# Tuning a minibinder against a MarR-type protein

The target is an HTH marR-type domain-containing protein from Alphaproteobacteria.

Target sequence: MPAPFAGIHDLPRLLERLHRRFLDVVRIELERLHSAHVTPVQGLMLLTIGDSSPTVQELIERGHYLGAAAAGNLRALVQAGLVQGPGPQDDRRSARLCLTDAGMALCRELRRVEMGHVLALARDGEGEADLIAAYRLLNRLEQSWADVIRADVIDAGPALAGGEV

Starting binder sequence: MSERERIAVRHLLKLARRALRKGKQNVELAKRAGFSKEFIENELEKFVREDERFIREVERKYGM

A model of the two together, with the target as the first chain:
């Protein structure tokens, strides 16, 4: 039986488990949509492209799957007709990615299903407040970790280092 | 438009219509869960209208 508050120090491990379960949820929905040729990772990539129209460079930098895996997944989405290919030039990694009509249709369907799952967690009049609070906390955590990673890459030290405050 | 292309457009419209139905279901779920009118309008009903517009635009674009 879990002790009260025992899970707080395990938050990173909980996030890892939630990510894997979310991939399984995406797989199930892709199968229900008769889109099983799209892998769950490719489904997440499609959602990211729909949200922000990133460049290939931005997708790789933000992406969970750097390098050849990211390029391979993007190529599969282009070949499936879900993402518009960039021009044939070498600078196509700087061109912004766009969804096709088919990609938009799948992306919209996935988003509506995802929202349904989130809404189903809210049982009563406090569900909206819980959702907002959770989102704010996870965004703060993501930003904190992004700052640590950026500081390591730049060799500038963490933004929260005691010497700066 | 080829028969293969026509089949592909029918499939994408089926997905888009499913998204519209699920979006409307999400509005009902949020109402039952007690979400604010502002949340429902801005985070759900806005996208239901966008789904409707997308379907009309695809139907017009492909003559369906």
């Amino acid at each position: 039986m879990p002790a009260p508050f025992a899970g707080i120090h395990d938050l990173p491990r909980l996030l890892e488990r939630l990510h894997r379960r979310f991939l399984d949820v995406v797989r199930i929905e892709l199968e229900r949509l008769h889109s099983a040729h799209v892998t769950p990772v490719q489904g997440l990539m499609l959602l990211t492209i729909g949200d922000s129209s990133p460049t290939v460079q931005e997708l790789i930098e933000r992406g969970h799957y750097l390098g050849a895996a990211a390029a391979g997944n993007l190529r599969a989405l282009v070949q499936a007709g879900l993402v518009q290919g960039p021009g044939p030039q070498d600078d196509r990694r700087s061109a912004r990615l766009c969804l096709t009509d088919a990609g938009m249709a799948l992306c919209r369907e996935l988003r509506r299903v995802e929202m349904g799952h989130v809404l189903a967690l809210a049982r009563d009049g406090e569900g909206e407040a819980d959702l907002i609070a959770a989102y704010r906390l996870l965004n703060r955590l993501e930003q904190s970790w992004a700052d640590v990673i950026r500081a390591d890459v730049i060799d500038a030290g963490p933004a929260l280092a005691g010497g700066e405050v | 438009m080829s028969e293969r292309e026509r089949i592909a457009v029918r499939h994408l419209l089926k997905l888009a219509r499913r998204a519209l139905r699920k979006g409307k279901q999400n509005v009902e779920l949020a109402k039952r869960a007690g979400f604010s009118k502002e949340f429902i309008e801005n985070e759900l009903e806005k996208f239901v209208r966008e789904d409707e517009r997308f379907i009309r635009e695809v139907e017009r674009k492909y003559g369906m």

Every structure and outcome here is a model's prediction, untested by experiment.

## 1. F35L

Binder Phe35, in the loop between the two helices, nestles against target Leu119, Ala122, Gly127, Glu128 and Leu131. What happens with the smaller leucine of F35L?

The model finds this mutant far less likely to bind than the starting design, which remains the current lead. Leu35 keeps only the Ala122 contact, suggesting that it takes a broad ring to cover this patch.

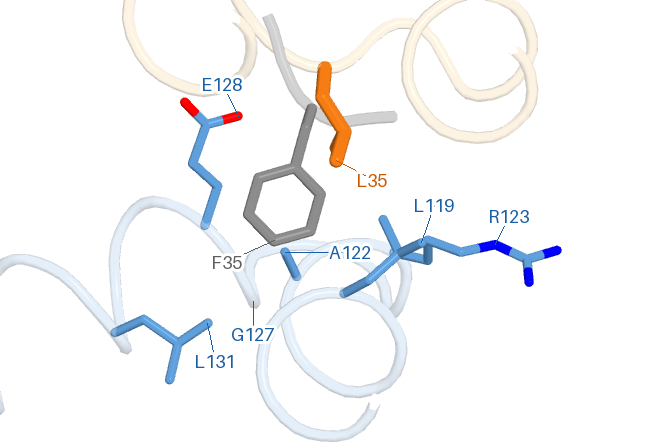
F35L, with the old side chain in gray, the new one in orange, and target residues including Leu119, Ala122 and Leu131 in blue. The close-ups each come from a single predicted structure, whose polar contacts are dashed; some don't hold up in repeat predictions, and the text doesn't count them.

## 2. D51Y and M64S

On the binder's second helix, Asp51 forms salt bridges with target Arg108 and Arg112, while the binder's terminal Met64 has no lasting contact. How do D51Y and M64S fare together?

Predicted binding becomes far less likely, and the model cannot place the binder with confidence. Losing the negative charge beside the arginines is the probable cause, though this mutant does not separate the replacements.

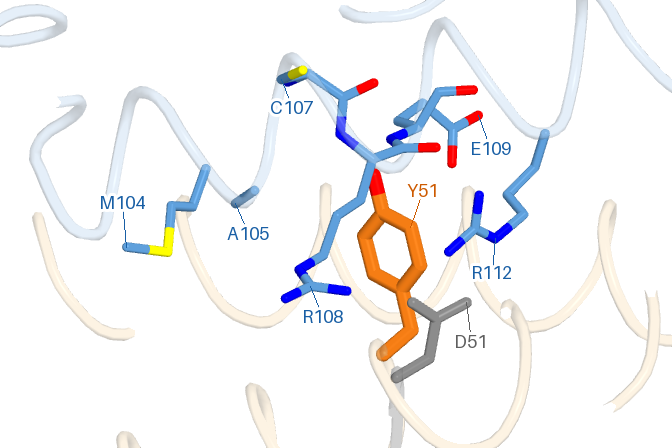
D51Y, laid onto the earlier design's pose, near target Arg108, Glu109 and Arg112.

## 3. G23N

Gly23, in the binder's first helix, only grazes target Arg112. What does adding a side chain through G23N do?

It leaves the design far less likely to bind, by the model. Asn23 still only grazes Arg112, while binder Leu12 loses target Ala102 and binder Leu15 loses target Leu33 and Ala105. New contacts form elsewhere with target Arg111 and Arg112, so the added bulk may shift how the helices sit.

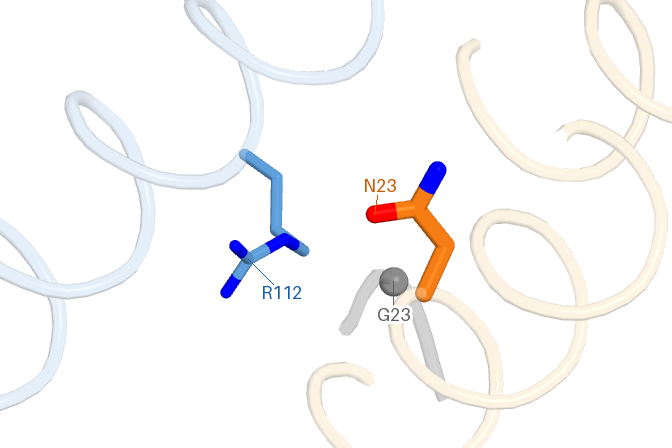
G23N beside target Arg112.

## 4. H11T and R18F

On the first helix, binder His11 skims target Leu33, His34 and Ser35, and binder Arg18 lies against target Leu33 and Glu109, forming a salt bridge with the latter. What follows from H11T with R18F?

The modelled chance of binding is about the same, and neither replacement is kept. Thr11 has no steady contact and Phe18 merely brushes Glu109, hinting that the salt bridge is dispensable.

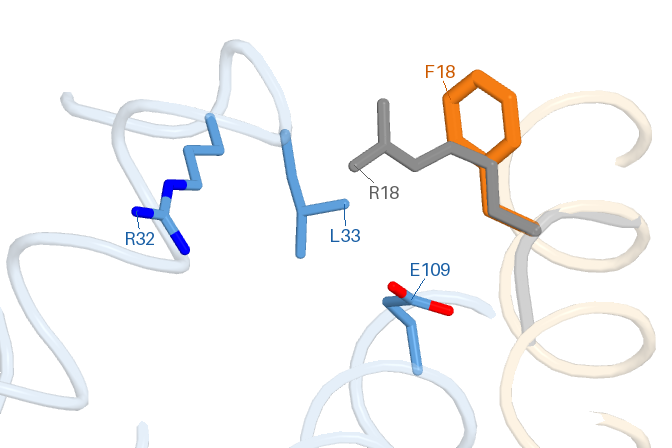
R18F with target Arg32, Leu33 and Glu109.

## 5. D51W

Binder Asp51 pairs with target Arg108 and Arg112. Aromatic rings can also interact with arginine, so how does D51W do on its own?

This mutant is far less likely to bind, according to the model, which finds no reliable placement for it. Tryptophan is bulky and uncharged, as was the earlier tyrosine, so the arginines appear to need a small, acidic partner.

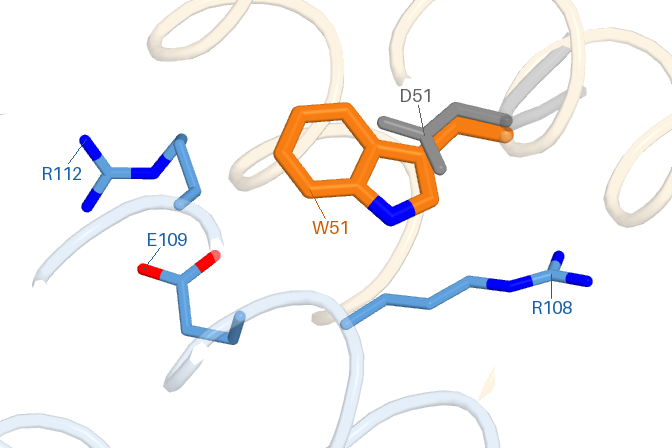
D51W with target Arg108, Glu109 and Arg112.

## 6. A33V

At the end of the first helix, binder Ala33 lightly meets the target loop from Ala122 to Gly125. Does the branched side chain of A33V make a difference?

Hardly any: the predicted likelihood of binding holds level, and alanine stays. Val33 rests on Ala122 and makes a backbone hydrogen bond with Gly125, but binder Lys22 loses target Glu109 and binder Asn26 loses target Met115. The gains and losses may cancel.

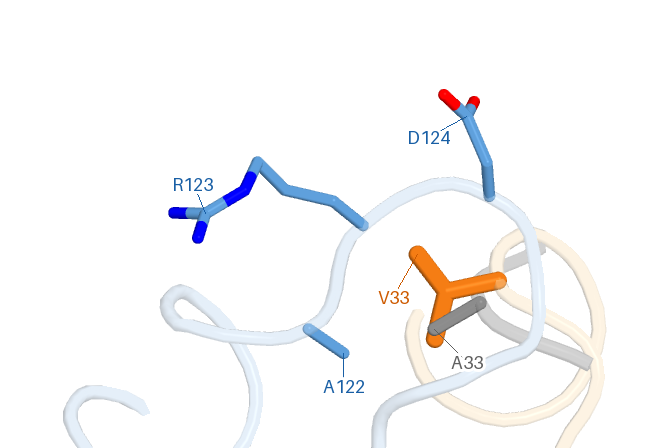
A33V beside target Ala122, Arg123 and Asp124.

## 7. L12Q and F35G

Binder Leu12, on the first helix, covers target Asp101 and Ala102, while binder Phe35 fills the patch around target Leu119 and Leu131. What comes of combining L12Q and F35G?

The model rates binding far less likely and settles on no trustworthy arrangement. Given F35L, removing the ring could be explanation enough, but the polar glutamine may contribute too.

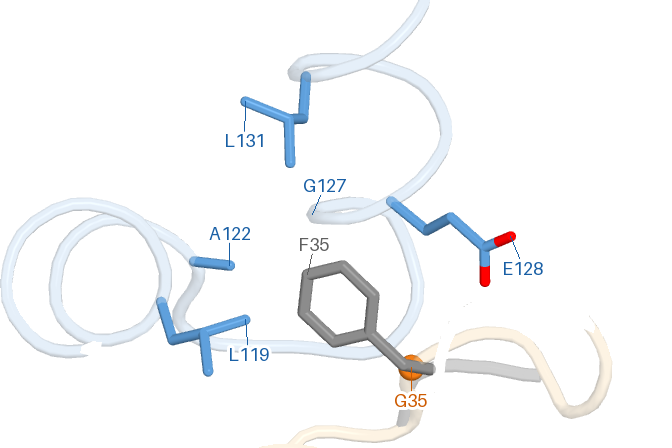
F35G, laid onto the earlier design's pose, among target Leu119, Ala122, Glu128 and Leu131.

## 8. L15F

From the first helix, binder Leu15 sits against the nonpolar target residues Leu33, Ala105 and Leu106. How does this patch respond to the larger L15F?

The mutant is less likely to bind, by the model. Phe15 keeps the same partners, but binder Phe54 loses target Met104 and binder Tyr62 loses its hydrogen bond to target Asp101. The ring may nudge the second helix away.

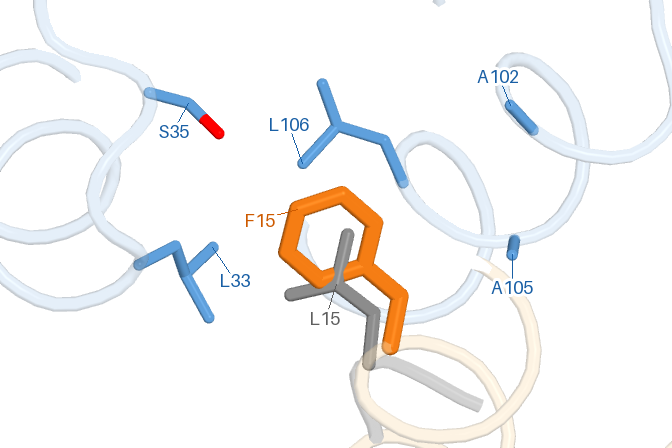
L15F with target Leu33, Ala105 and Leu106.

## 9. A30F

Binder Ala30, also on the first helix, puts its methyl group against target Leu119. What if A30F puts a ring there?

The predicted chance of binding falls steeply. Phe30 reaches target Val118 as well as Leu119, but binder Phe35 and Leu44 both lose Leu119, and binder Leu15 loses target Leu106. The ring seems to crowd out its neighbours.

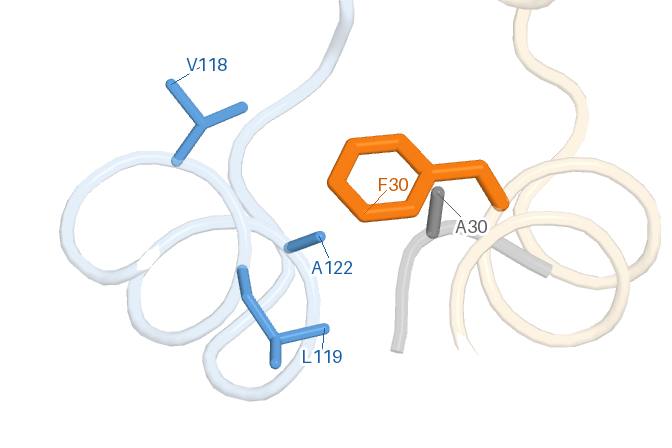
A30F with target Val118, Leu119 and Ala122.

## 10. R18L

Binder Arg18 touches target Leu33 and pairs its charge with target Glu109. What does the neutral R18L do alone?

It makes the design more likely to bind, by the model, and this mutant becomes the current lead. Leu18 only skims those residues, while binder Phe39 gains contact with target Leu119. The contacts do not readily explain the gain, though the salt bridge appears unnecessary.

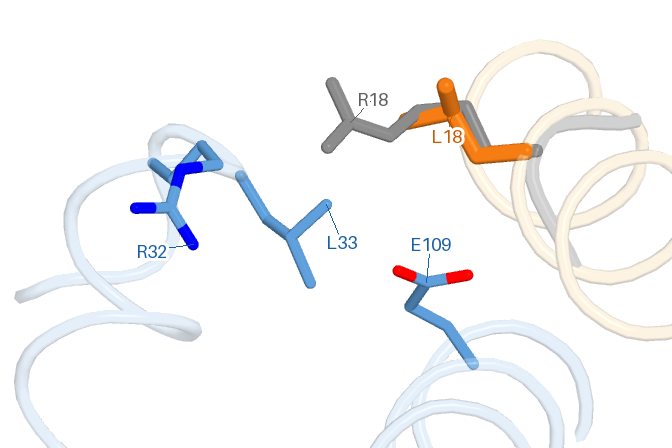
R18L with target Arg32, Leu33 and Glu109.

## 11. A33K

In the current lead, binder Ala33 just reaches target Ala122. How does the long, charged side chain of A33K fare?

The model judges binding more likely, so Lys33 is carried forward. It lies against Ala122, hydrogen bonds to the backbone of target Leu119, Ala120 and Ala122, and links backbone to backbone with target Gly125. Binder Phe39 loses Leu119. The lysine's amine plausibly suits the carbonyls exposed where the target helix ends.

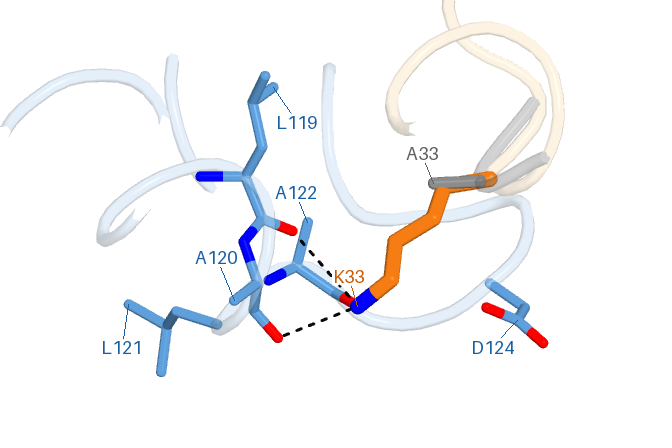
A33K with target Leu119, Ala120 and Ala122.

## 12. L12I and K22H

Binder Leu12 contacts target Asp101 and Ala102, and binder Lys22, further along the first helix, now leans on target Arg112 and Val113. What do L12I and K22H do together?

Binding is predicted to be more likely, and both join the current lead. Ile12 keeps the same partners, His22 hydrogen bonds to target Glu109, and binder Leu18 settles against that glutamate. The new bond may help, but neither replacement is tested alone.

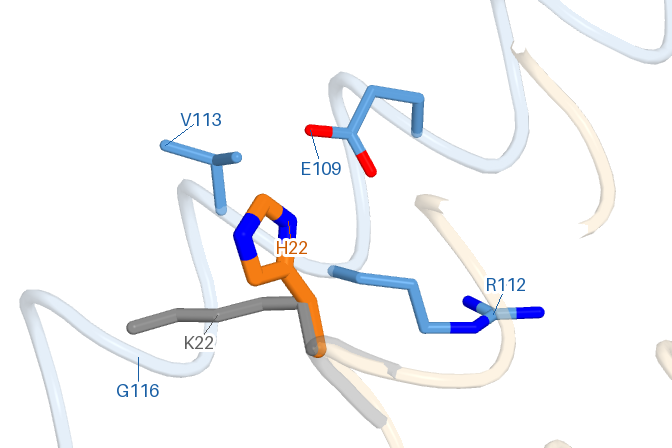
K22H with target Glu109, Arg112 and Val113.

## 13. F39P

Early in the second helix, binder Phe39 rests on target Glu128. What is the effect of F39P?

By the model, this mutant is less likely to bind. Pro39 makes no steady contact, and binder Ala30 loses target Leu119, although binder His22 gains target Val113. Lost packing and proline's constraint on the backbone could both matter.

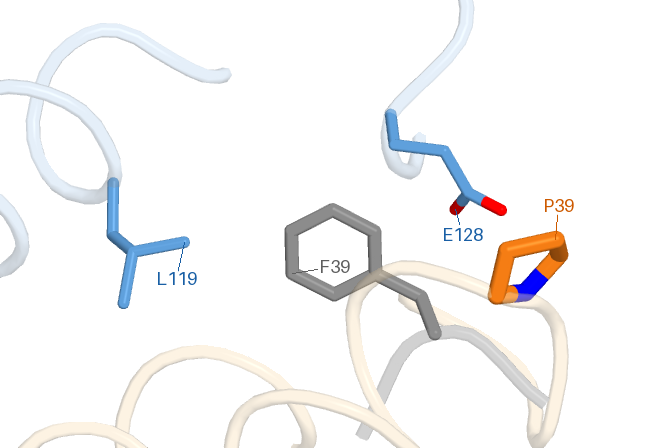
F39P with target Leu119 and Glu128.

## 14. L29S

Binder Leu29, on the first helix, belongs to the cluster around target Leu119. What happens when L29S makes it small and polar?

The modelled likelihood of binding scarcely moves, and leucine is retained. Ser29 has only a faint contact with Leu119, suggesting that this position is peripheral to the cluster.

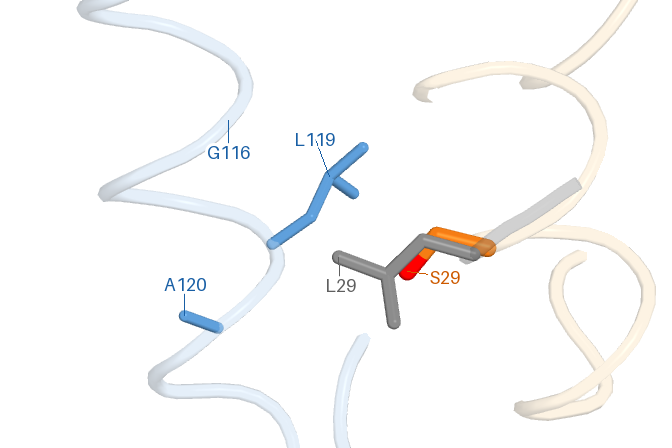
L29S with target Gly116, Leu119 and Ala120.

## 15. L18Y

Binder Leu18 now lies against target Glu109. Does the aromatic L18Y change the picture?

The mutant is about as likely to bind as the current lead, by the model, so Leu18 stays. Tyr18 contacts target Leu33 as well as Glu109, but the extra reach brings no evident benefit.

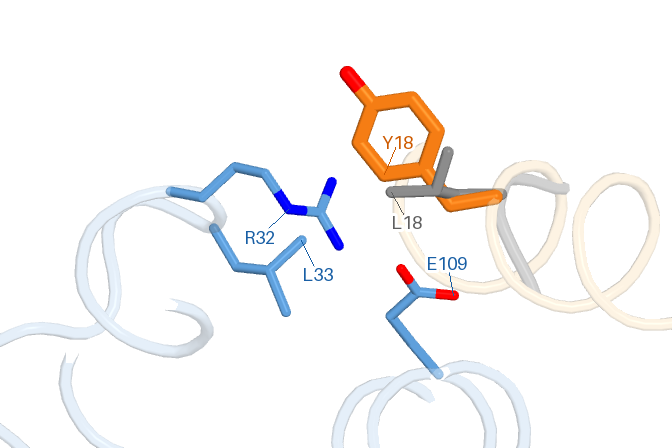
L18Y with target Arg32, Leu33 and Glu109.

## 16. F39I

Binder Phe39 still sits on target Glu128. How does the branched, nonpolar F39I compare?

The prediction is essentially unchanged, and phenylalanine is kept. Unlike proline, Ile39 preserves the Glu128 contact, so a sizeable nonpolar group that fits a helix seems sufficient.

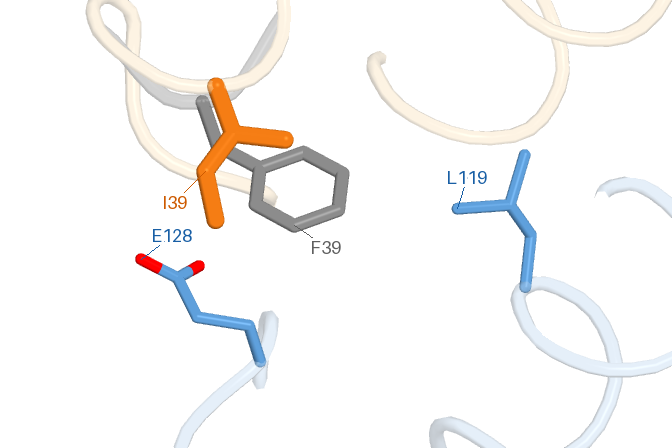
F39I with target Leu119 and Glu128.

## 17. K33A

In the current lead, binder Lys33 rests on target Ala122 and hydrogen bonds to the target backbone at Ala120, Ala122 and Gly125. What happens when K33A restores alanine?

The model sees about the same chance of binding, and Lys33 remains. Ala33 only brushes target Ala122, Arg123 and Gly125. The contacts do not explain why losing the bonds costs so little; lysine's earlier advantage may depend on the surrounding sequence.

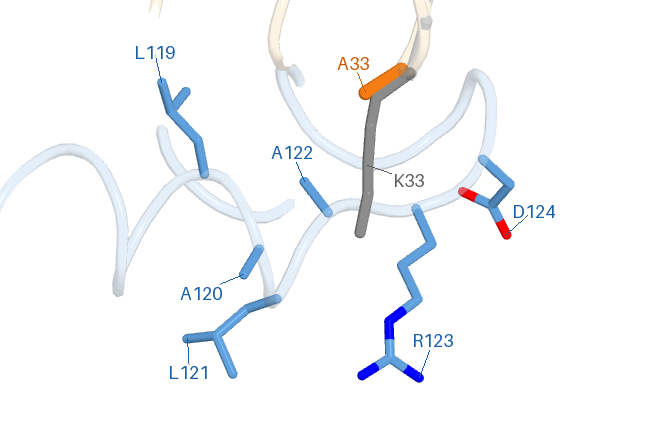
K33A with target Ala120, Ala122 and Arg123.

## 18. F47W

Midway along the second helix, binder Phe47 lies against target Arg112. What does the wider ring of F47W bring?

Predicted binding is neither more nor less likely to any clear degree, and Phe47 stays. Trp47 keeps the Arg112 contact, while binder Glu50 gains a backbone hydrogen bond with target Arg108. Either ring appears adequate.

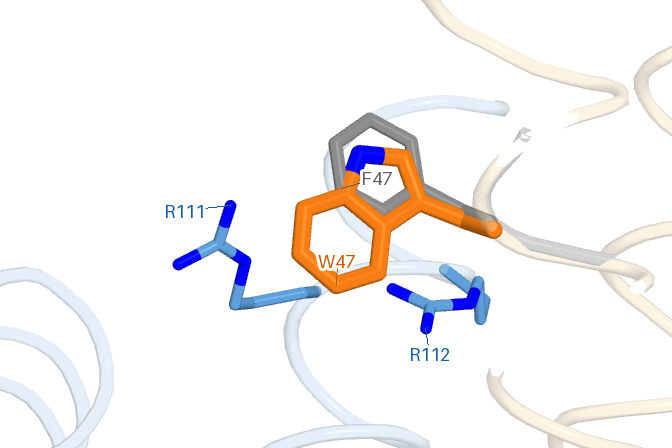
F47W with target Arg111 and Arg112.

## The resulting design and what the target wants

The best design carries L12I, R18L, K22H and A33K. By the model, it is far more likely to bind than the starting design, and its interface is predicted with confidence.

Final binder sequence: MSERERIAVRHILKLARLALRHGKQNVELAKRKGFSKEFIENELEKFVREDERFIREVERKYGM

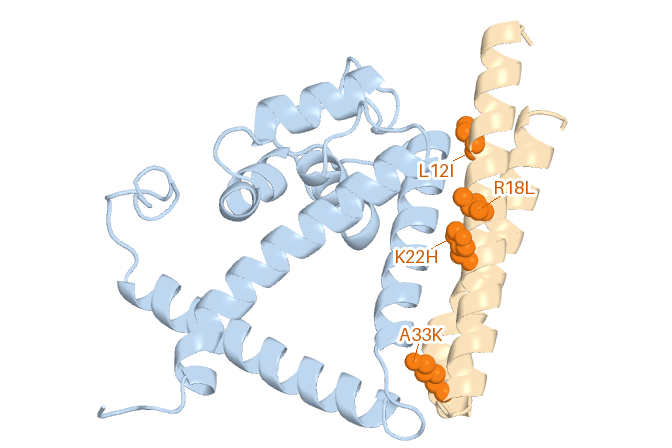
The whole final complex, with the target in pale blue, the binder in pale orange, and side chains that differ from the start as orange spheres.

The predictions favor two anchors on the binder: the ring of Phe35, spread across the patch around target Leu119 and Leu131, and the acid of Asp51, facing target Arg108 and Arg112. Where the fit appears tight, they favor keeping binder Gly23 and Ala30 small, and leucine over phenylalanine at position 15.

Around these anchors, they prefer leucine to arginine at binder position 18, with tyrosine comparable, and they favor Ile12 and His22 as a pair. Lys33 can reach the target backbone, though its benefit is uncertain. There is room for serine at binder position 29, isoleucine at 39 and tryptophan at 47.

The changes to avoid, by the model, are shrinking the binder's Phe35, trading Asp51 for an aromatic residue, adding bulk at positions 15, 23 or 30, and placing proline at 39.